Engineer: The target is the cysteine-rich CPCC domain-containing protein from Holdemanella: MCPVCGKYRFTGCGSFDICKFCGWEDDDLMEDNPDYSGGANDLSLNDFRKEYQKKIQENPNYKWIIEVDKKRK

The starting antibody Fv, numbered sequentially along each chain, is: VH: QVQLVQSGAEVKKPGASVKVSCKASGYTFTKYGINWVRQAPGQGLEWMGLINPYSGFTNYAQKLQGRVTMTTDTSTSTAYMELRSLRSDDTAVYYCARMNYGGAFDYWGQGTLVTVSS VL: DIQMTQSPSSLSASVGDRVTITCKASQNINDRLGWYQQKPGKAPKRLIYSASTLDSGVPSRFSGSGSGTEFTLTISNLQPEDFATYYCQQYIVKPYTFGQGTKLEIK

Modelled complex:
């Protein structure tokens, strides 16, 4: 299950599947080291969880697959 | 600095197997997935599968399931792709590529030509 | 499986032109789209990831846009070294799939 939202089942541990609800990529190195940044995800697991909670707070129906953040660079 | 260096070209007969190596340097090998992509002469790119060097997780393209095995040796920072029961339509250049952001391939090996001819 | 359809399949343009290559996904891929350049006899080179993020060392005349199912690679001020085949690639779900390629020829 996705360690961020709990709504998406990955095909295995460290599958590199991307959760369609929150956008977390299944990188088991980062999941084993929740404060580590620099893996398959830009944010560490713990920071990604914080950002996801902000998004859900602002929009309870948030789904990453339909949202776009093209200007974050 | 990041480099993926592949083994040399191979000529095989139908029914044989081939094992292509991909030696990584310039980064921590277990931090990134390794994908294999092939390109038949004059054709586009075809994803073959991936391996996660940290966990050993593999996922193979359905059309190759049962004929392909992807492995790594973390002590030498080397990924391997073995394709068995070769046939003429397996003639292609085989690439290894490092996975960034789950699918974007930021560094590629130089390619390995495998020719399957009777 | 997600099909990626590029258009056009080939095009010719002059040095200095602006060209646009379009990529359509058969399903929503958010921004998980990459663009690659491949010159004859060479491995593909990543230009863009996350639909619009320019890779390090790629000239700023390259840009990407789009989200969901429709994406565009734009090359401004076309240079002779931009002669190549360009591929889009989705990486949201396995199997990862590439567009069929766009061959750009310089007049």
């Amino acid at each position: 299950m996705c360690p961020v939202c709990g709504k998406y089942r990955f095909t295995g541990c460290g599958s590199f599947d991307i959760c369609k609800f929150c956008g977390w990529e299944d990188d088991d190195l980062m999941e084993d080291n929740p404060d580590y940044s620099g893996g398959a995800n830009d944010l560490s697991l713990n920071d990604f969880r914080k950002e996801y909670q902000k998004k859900i707070q602002e929009n309870p129906n948030y789904k990453w697959i339909i949202e776009v953040d093209k200007k974050r660079k | 600095q990041v480099q993926l260096v592949q083994s040399g070209a191979e000529v095989k007969k139908p029914g044989a197997s081939v094992k292509v190596s991909c030696k990584a340097s310039g980064y921590t090998f277990t931090k990134y997935g390794i994908n294999w992509v092939r390109q038949a002469p004059g054709q586009g790119l075809e994803w073959m599968g991936l391996i996660n060097p940290y966990s050993g997780f593999t996922n193979y393209a359905q059309k190759l399931q049962g004929r392909v095995t992807m492995t790594t040796d973390t002590s030498t920072s080397t990924a391997y792709m073995e394709l068995r029961s070769l046939r003429s339509d397996d003639t292609a250049v085989y690439y290894c590529a490092r996975m960034n952001y789950g699918g974007a391939f930021d560094y590629w090996g130089q390619g390995t030509l495998v020719t399957v001819s009777s | 499986d997600i099909q990626m359809t590029q258009s056009p399949s080939s095009l010719s343009a002059s040095v200095g032109d602006r060209v646009t290559i379009t990529c359509k996904a058969s399903q929503n891929i958010n921004d998980r789209l990459g663009w690659y350049q491949q010159k004859p006899g060479k491995a593909p080179k990543r230009l863009i990831y996350s639909a619009s993020t320019l890779d390090s060392g790629v000239p700023s005349r390259f840009s990407g846009s789009g989200s969901g199912t429709e994406f565009t690679l734009t090359i401004s001020n076309l240079q002779p070294e931009d002669f190549a085949t360009y591929y889009c690639q989705q990486y949201i779900v396995k199997p990862y799939t590439f567009g069929q390629g766009t061959k750009l020829e310089i007049k």

Analyst: Every structure and binding outcome here comes from computation rather than experiment.

Engineer: What happens with H:Phe57Val in CDR-H2 and L:Asn30Tyr in CDR-L1?

Analyst: Predicted binding is greatly reduced, and the mutant has no reliable placement. H:Phe57 originally covers the target's Gly12, Gly14 and Ser15, while L:Asn30 hydrogen-bonds to the backbone of its Trp64, Ile65 and Glu67. Valine may cover too little, or tyrosine may fit poorly.

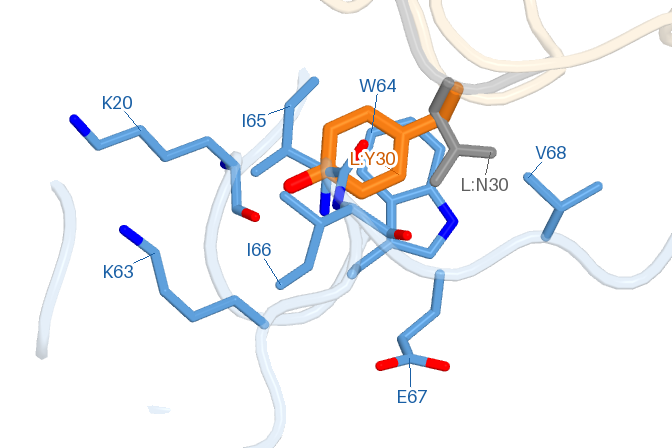
L:Asn30Tyr overlaid on the earlier pose near target Trp64, Ile65 and Glu67, with the old side chain gray, the new orange and the target blue. Here and below, any dashes link polar atoms that lie close in one sampled model; the discussion ignores those that don't recur across predictions.

Engineer: What about H:Lys31Leu and H:Gly33Met in CDR-H1, with H:Tyr101His in CDR-H3?

Analyst: The modelled interface deteriorates. Leucine keeps contact with the target's Leu29 but loses lysine's hydrogen bond to Tyr36. Methionine reaches target Phe16, which glycine only grazes, and histidine trades target Asp42 for Phe16 and Gly39. The added contacts apparently do not cover the losses.

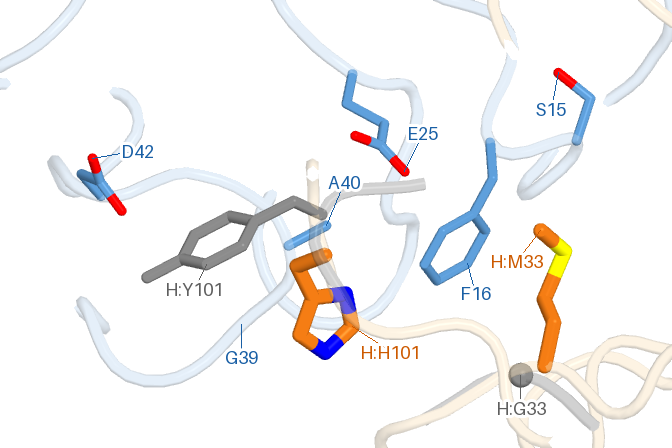
H:Tyr101His and H:Gly33Met near target Phe16, Gly39, Ala40 and Asp42.

Engineer: And H:Asn52Ile in CDR-H2, H:Tyr101Arg, and L:Lys94Ser in CDR-L3?

Analyst: The predicted effect is strongly negative, leaving the pose uncertain. H:Asn52 normally hydrogen-bonds to the target's Asp28 and Gly14 backbone, which isoleucine's side chain cannot do. Serine also lacks the charge for L:Lys94's salt bridge to target Asp17. Either loss could matter, as could the arginine.

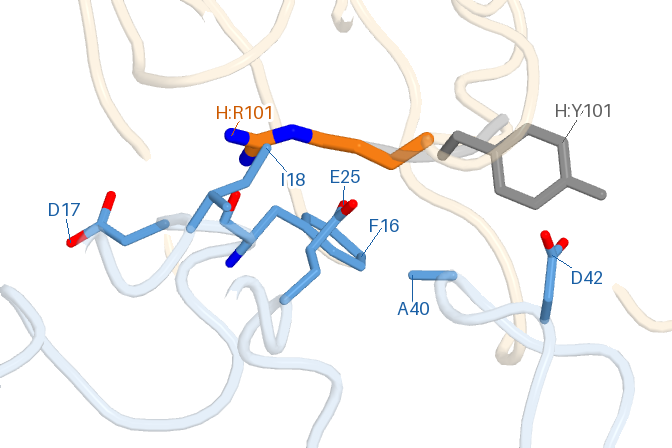
H:Tyr101Arg overlaid on the earlier pose near target Glu25, Ala40 and Asp42.

Engineer: Suppose H:Tyr101Phe and H:Gly102Asn in CDR-H3 accompany L:Asn30Tyr.

Analyst: That mutant badly underperforms in silico, with no dependable pose. H:Gly102's backbone bonds to the target's Glu25 in the starting design, and a side chain might disturb that approach. Both mutants with L:Tyr30 fare poorly, though neither isolates it.

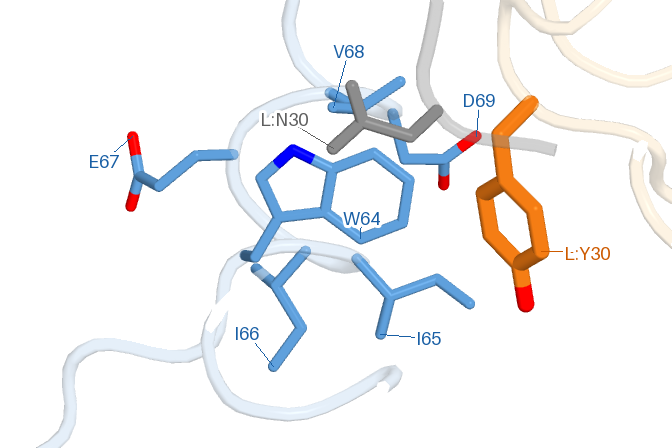
L:Asn30Tyr near target Trp64, Ile65 and Glu67.

Engineer: How do H:Lys31Glu and H:Tyr101Asp fare?

Analyst: The antibody is much less likely to bind, by the model, and has no settled position. The original residues meet the target's Leu29, Tyr36, Ala40 and Asp42. Adding negative charge near this acidic surface plausibly causes repulsion.

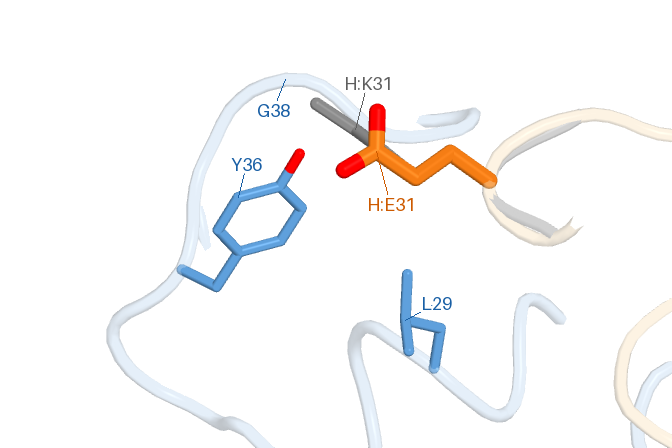
H:Lys31Glu overlaid on the earlier pose near target Leu29 and Tyr36.

Engineer: What of H:Tyr54Trp in CDR-H2, L:Asn30Arg, and L:Ser52Arg in CDR-L2?

Analyst: The modelled interface deteriorates sharply, and no trustworthy pose emerges. H:Tyr54 hydrogen-bonds to the target's Asp32 beside Asp28 and Leu29, where bulkier tryptophan may not fit. L:Ser52 has no consistent contact to lose. The individual effects cannot be separated.

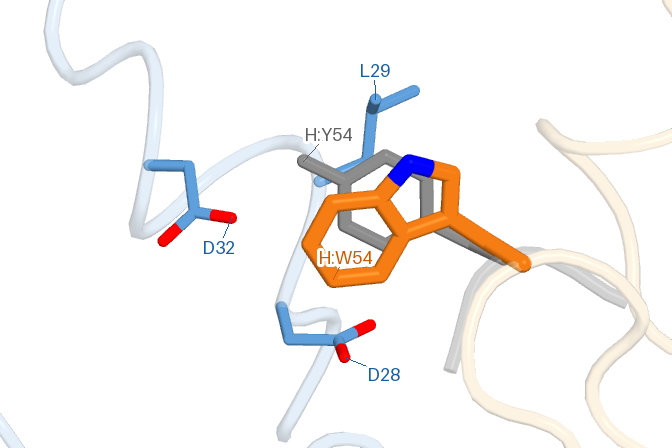
H:Tyr54Trp overlaid on the earlier pose near target Asp28, Leu29 and Asp32.

Engineer: And H:Tyr54Arg, H:Met99Tyr in CDR-H3, and L:Asn30Arg?

Analyst: Predicted binding is improved, so all three carry forward as the running best. H:Arg54 forms salt bridges with the target's Asp28 and Asp32. H:Tyr99 retains methionine's contact with target Phe16 and adds a hydrogen bond to Glu25. L:Arg30 keeps backbone bonds to target Trp64 and Glu67, loses the one to Ile65, and pairs with Asp69. Each engages an acid, so they may share the credit. L:Arg30 is evidently tolerated, despite the previous mutant.

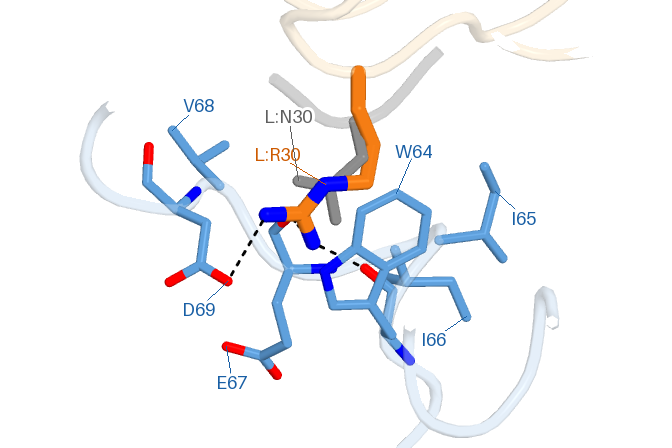
L:Asn30Arg near target Trp64, Glu67 and Asp69.

Engineer: On that design, what does H:Asn52Asp do?

Analyst: Its predicted effect is severely negative, with no credible pose. Aspartate resembles asparagine in shape, but cannot donate the same hydrogen bonds to the target's Gly14 backbone and Asp28. It probably repels Asp28 as well.

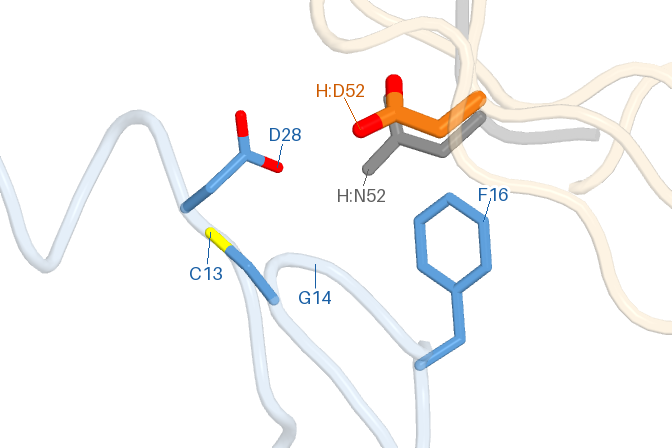
H:Asn52Asp overlaid on the earlier pose near target Gly14, Phe16 and Asp28.

Engineer: How about L:Asn28Asp in CDR-L1, with L:Ile92Leu and L:Tyr96Pro in CDR-L3?

Analyst: This mutant underperforms the running best in silico. Aspartate loses asparagine's bond to the target's Ile65 backbone, and proline gives up a faint contact with Phe16. Leucine extends from target Trp64 to Ile18 and Ile65, apparently without compensating. Proline might also distort the loop, since L:Lys94 switches its backbone partner from target Ser15 to Phe16.

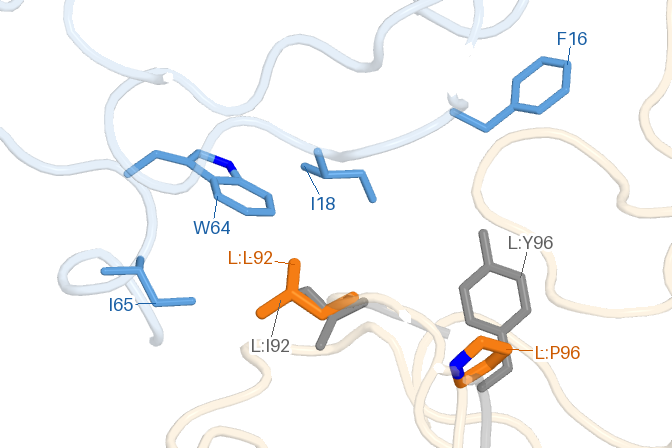
L:Ile92Leu and L:Tyr96Pro near target Phe16, Ile18, Trp64 and Ile65.

Engineer: What follows from H:Phe57Tyr, with L:Arg32Lys in CDR-L1?

Analyst: The modelled interface improves, and both join the running best. Tyrosine preserves the ring's contacts along the target's glycine-rich loop and adds a hydrogen bond to Thr11. Lysine lies against target Ile18 and Trp64, just as arginine does. The new hydroxyl is the more visible explanation, though it is not isolated.

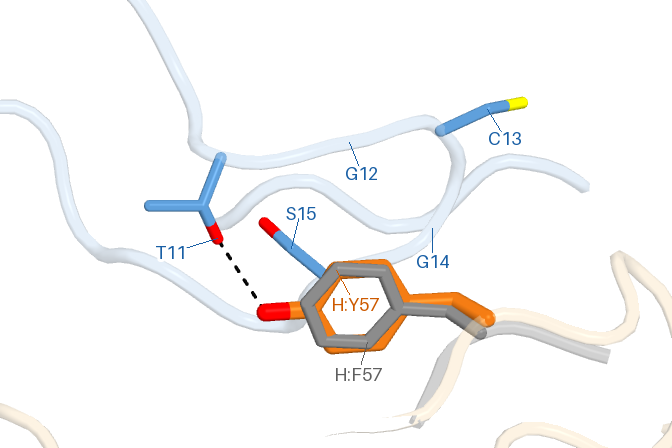
H:Phe57Tyr near target Thr11, Gly12, Gly14 and Ser15.

Engineer: And L:Asn28Phe?

Analyst: Predicted binding is essentially unchanged, so asparagine stays. The ring rests against the target's Ile65 and Asp69 instead of bonding to the Ile65 backbone, and L:Asp31 no longer sits near the like-charged Asp69. These changes may offset each other.

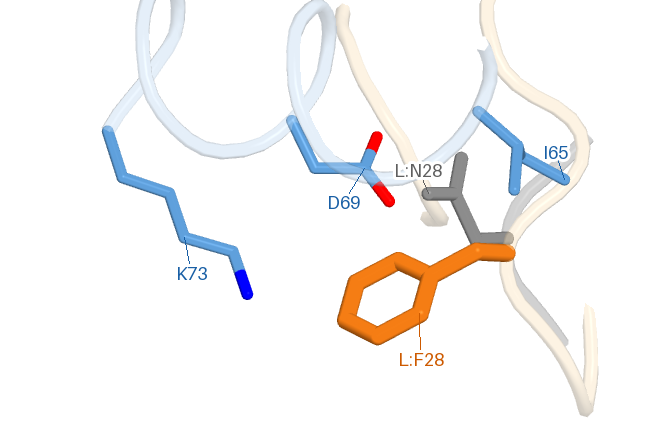
L:Asn28Phe near target Ile65 and Asp69.

Engineer: What about H:Arg54Met with H:Tyr57Asn?

Analyst: By the model, this mutant is far less likely to bind, and its placement is unresolved. Methionine cannot form salt bridges with the target's Asp28 and Asp32, while asparagine offers no ring to cover the Thr11 loop. CDR-H2 probably suffers at both sites.

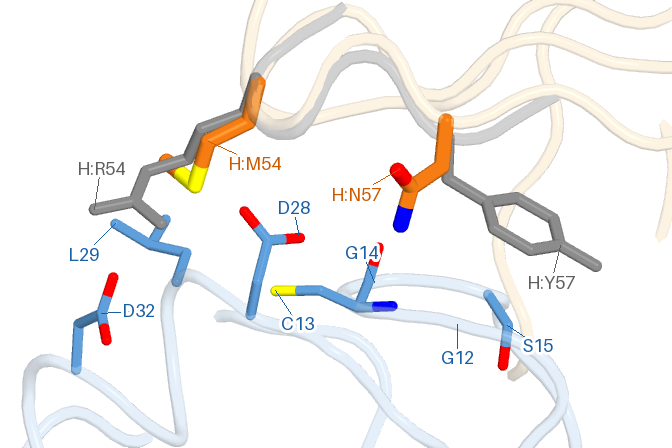
H:Arg54Met and H:Tyr57Asn overlaid on the earlier pose near target Gly14, Asp28 and Asp32.

Engineer: Take H:Arg54Val, L:Asn28Arg and L:Arg30Gln together.

Analyst: Predicted binding is heavily reduced. Valine makes no lasting target contact, and H:Asn52 loses its bond to target Asp28. L:Gln30 preserves the backbone bonds to target Trp64 and Glu67, while L:Arg28 bonds to the backbone of Ile65 and Glu67. With those light-chain contacts in place, losing H:Arg54's salt bridges is the likeliest cause.

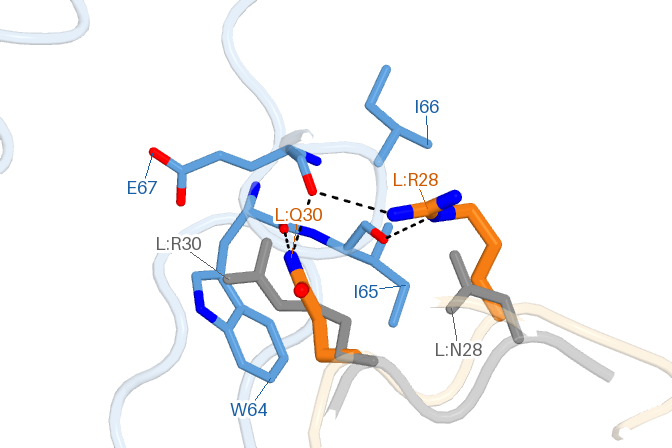
L:Arg30Gln and L:Asn28Arg near target Trp64, Ile65 and Glu67.

Engineer: What does H:Tyr101Lys do?

Analyst: It outperforms the running best in silico and is carried forward. Lysine stays against the target's Gly39 and Ala40 but gives up the backbone bond tyrosine now makes with Gly38. Elsewhere, L:Arg30 gains a salt bridge to target Glu67. The local contacts do not explain the gain. Positive charge may suit this acidic target, although the earlier mutant containing H:Arg101 shows it is no guarantee.

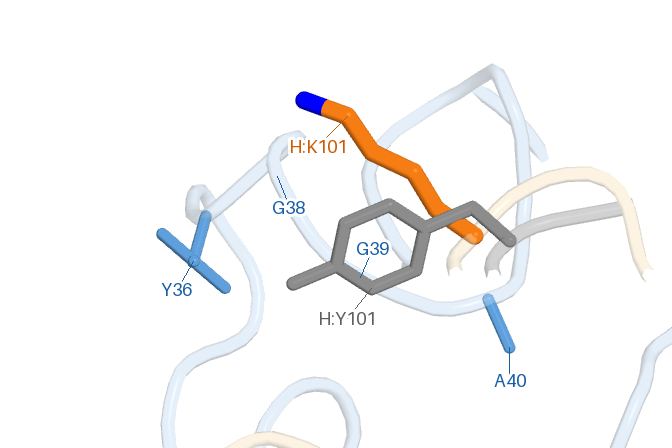
H:Tyr101Lys near target Gly38, Gly39 and Ala40.

Engineer: And H:Tyr57Gln?

Analyst: The predicted effect is negative, so tyrosine remains. Glutamine still touches the target's Gly12, Gly14 and Ser15 but loses Thr11 entirely, hydrogen bond included. That suggests this site benefits from tyrosine's reach and flat ring.

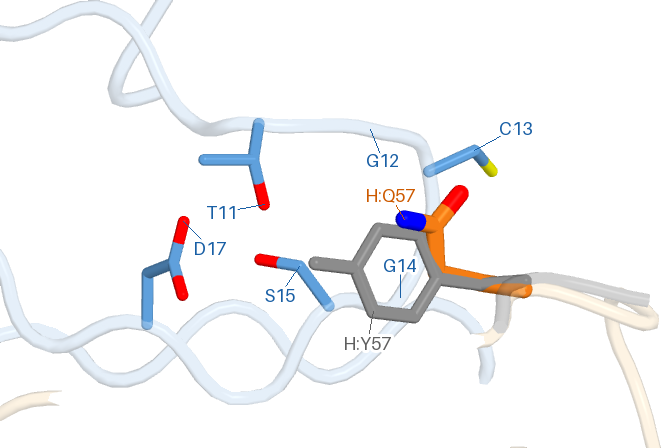
H:Tyr57Gln near target Thr11, Gly12, Gly14 and Ser15.

Engineer: Which design is best overall?

Analyst: The one carrying H:Tyr54Arg, H:Phe57Tyr, H:Met99Tyr, H:Tyr101Lys, L:Asn30Arg and L:Arg32Lys. Its predicted binding is greatly improved over the start, and its interface is modelled with confidence. Its sequence is: VH: QVQLVQSGAEVKKPGASVKVSCKASGYTFTKYGINWVRQAPGQGLEWMGLINPRSGYTNYAQKLQGRVTMTTDTSTSTAYMELRSLRSDDTAVYYCARYNKGGAFDYWGQGTLVTVSS VL: DIQMTQSPSSLSASVGDRVTITCKASQNIRDKLGWYQQKPGKAPKRLIYSASTLDSGVPSRFSGSGSGTEFTLTISNLQPEDFATYYCQQYIVKPYTFGQGTKLEIK

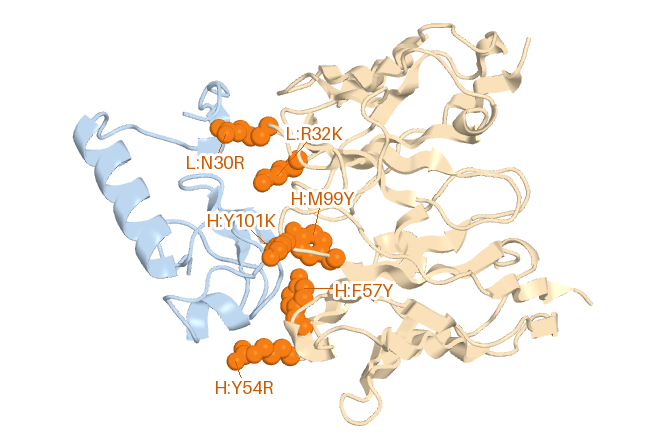
The final complex, with the target pale blue, the binder pale orange and the changed side chains as orange spheres.

Engineer: What does this target want from a binder?

Analyst: The predictions favor positive charges and hydrogen-bond donors facing its acids. H:Arg54 pairs with target Asp28 and Asp32, L:Lys94 with Asp17, and L:Arg30 with Glu67 and the nearby backbone. H:Asn52 supplies a neutral donor beside target Asp28.

They also favor tyrosine where a ring and a hydroxyl can both contribute: H:Tyr57 along the target's Thr11 loop, and H:Tyr99 at its Phe16 and Glu25. Lysine beats tyrosine at H:101. L:Lys32 and L:Ile92 provide nonpolar contact with target Trp64, while L:28 accepts asparagine or phenylalanine.

The clearest things to avoid are aspartate at H:52 and glutamine at H:57, each tested alone. Combined mutants also argue, less firmly, against nonpolar residues at H:54, acids at H:31 and H:101, and tyrosine at L:30.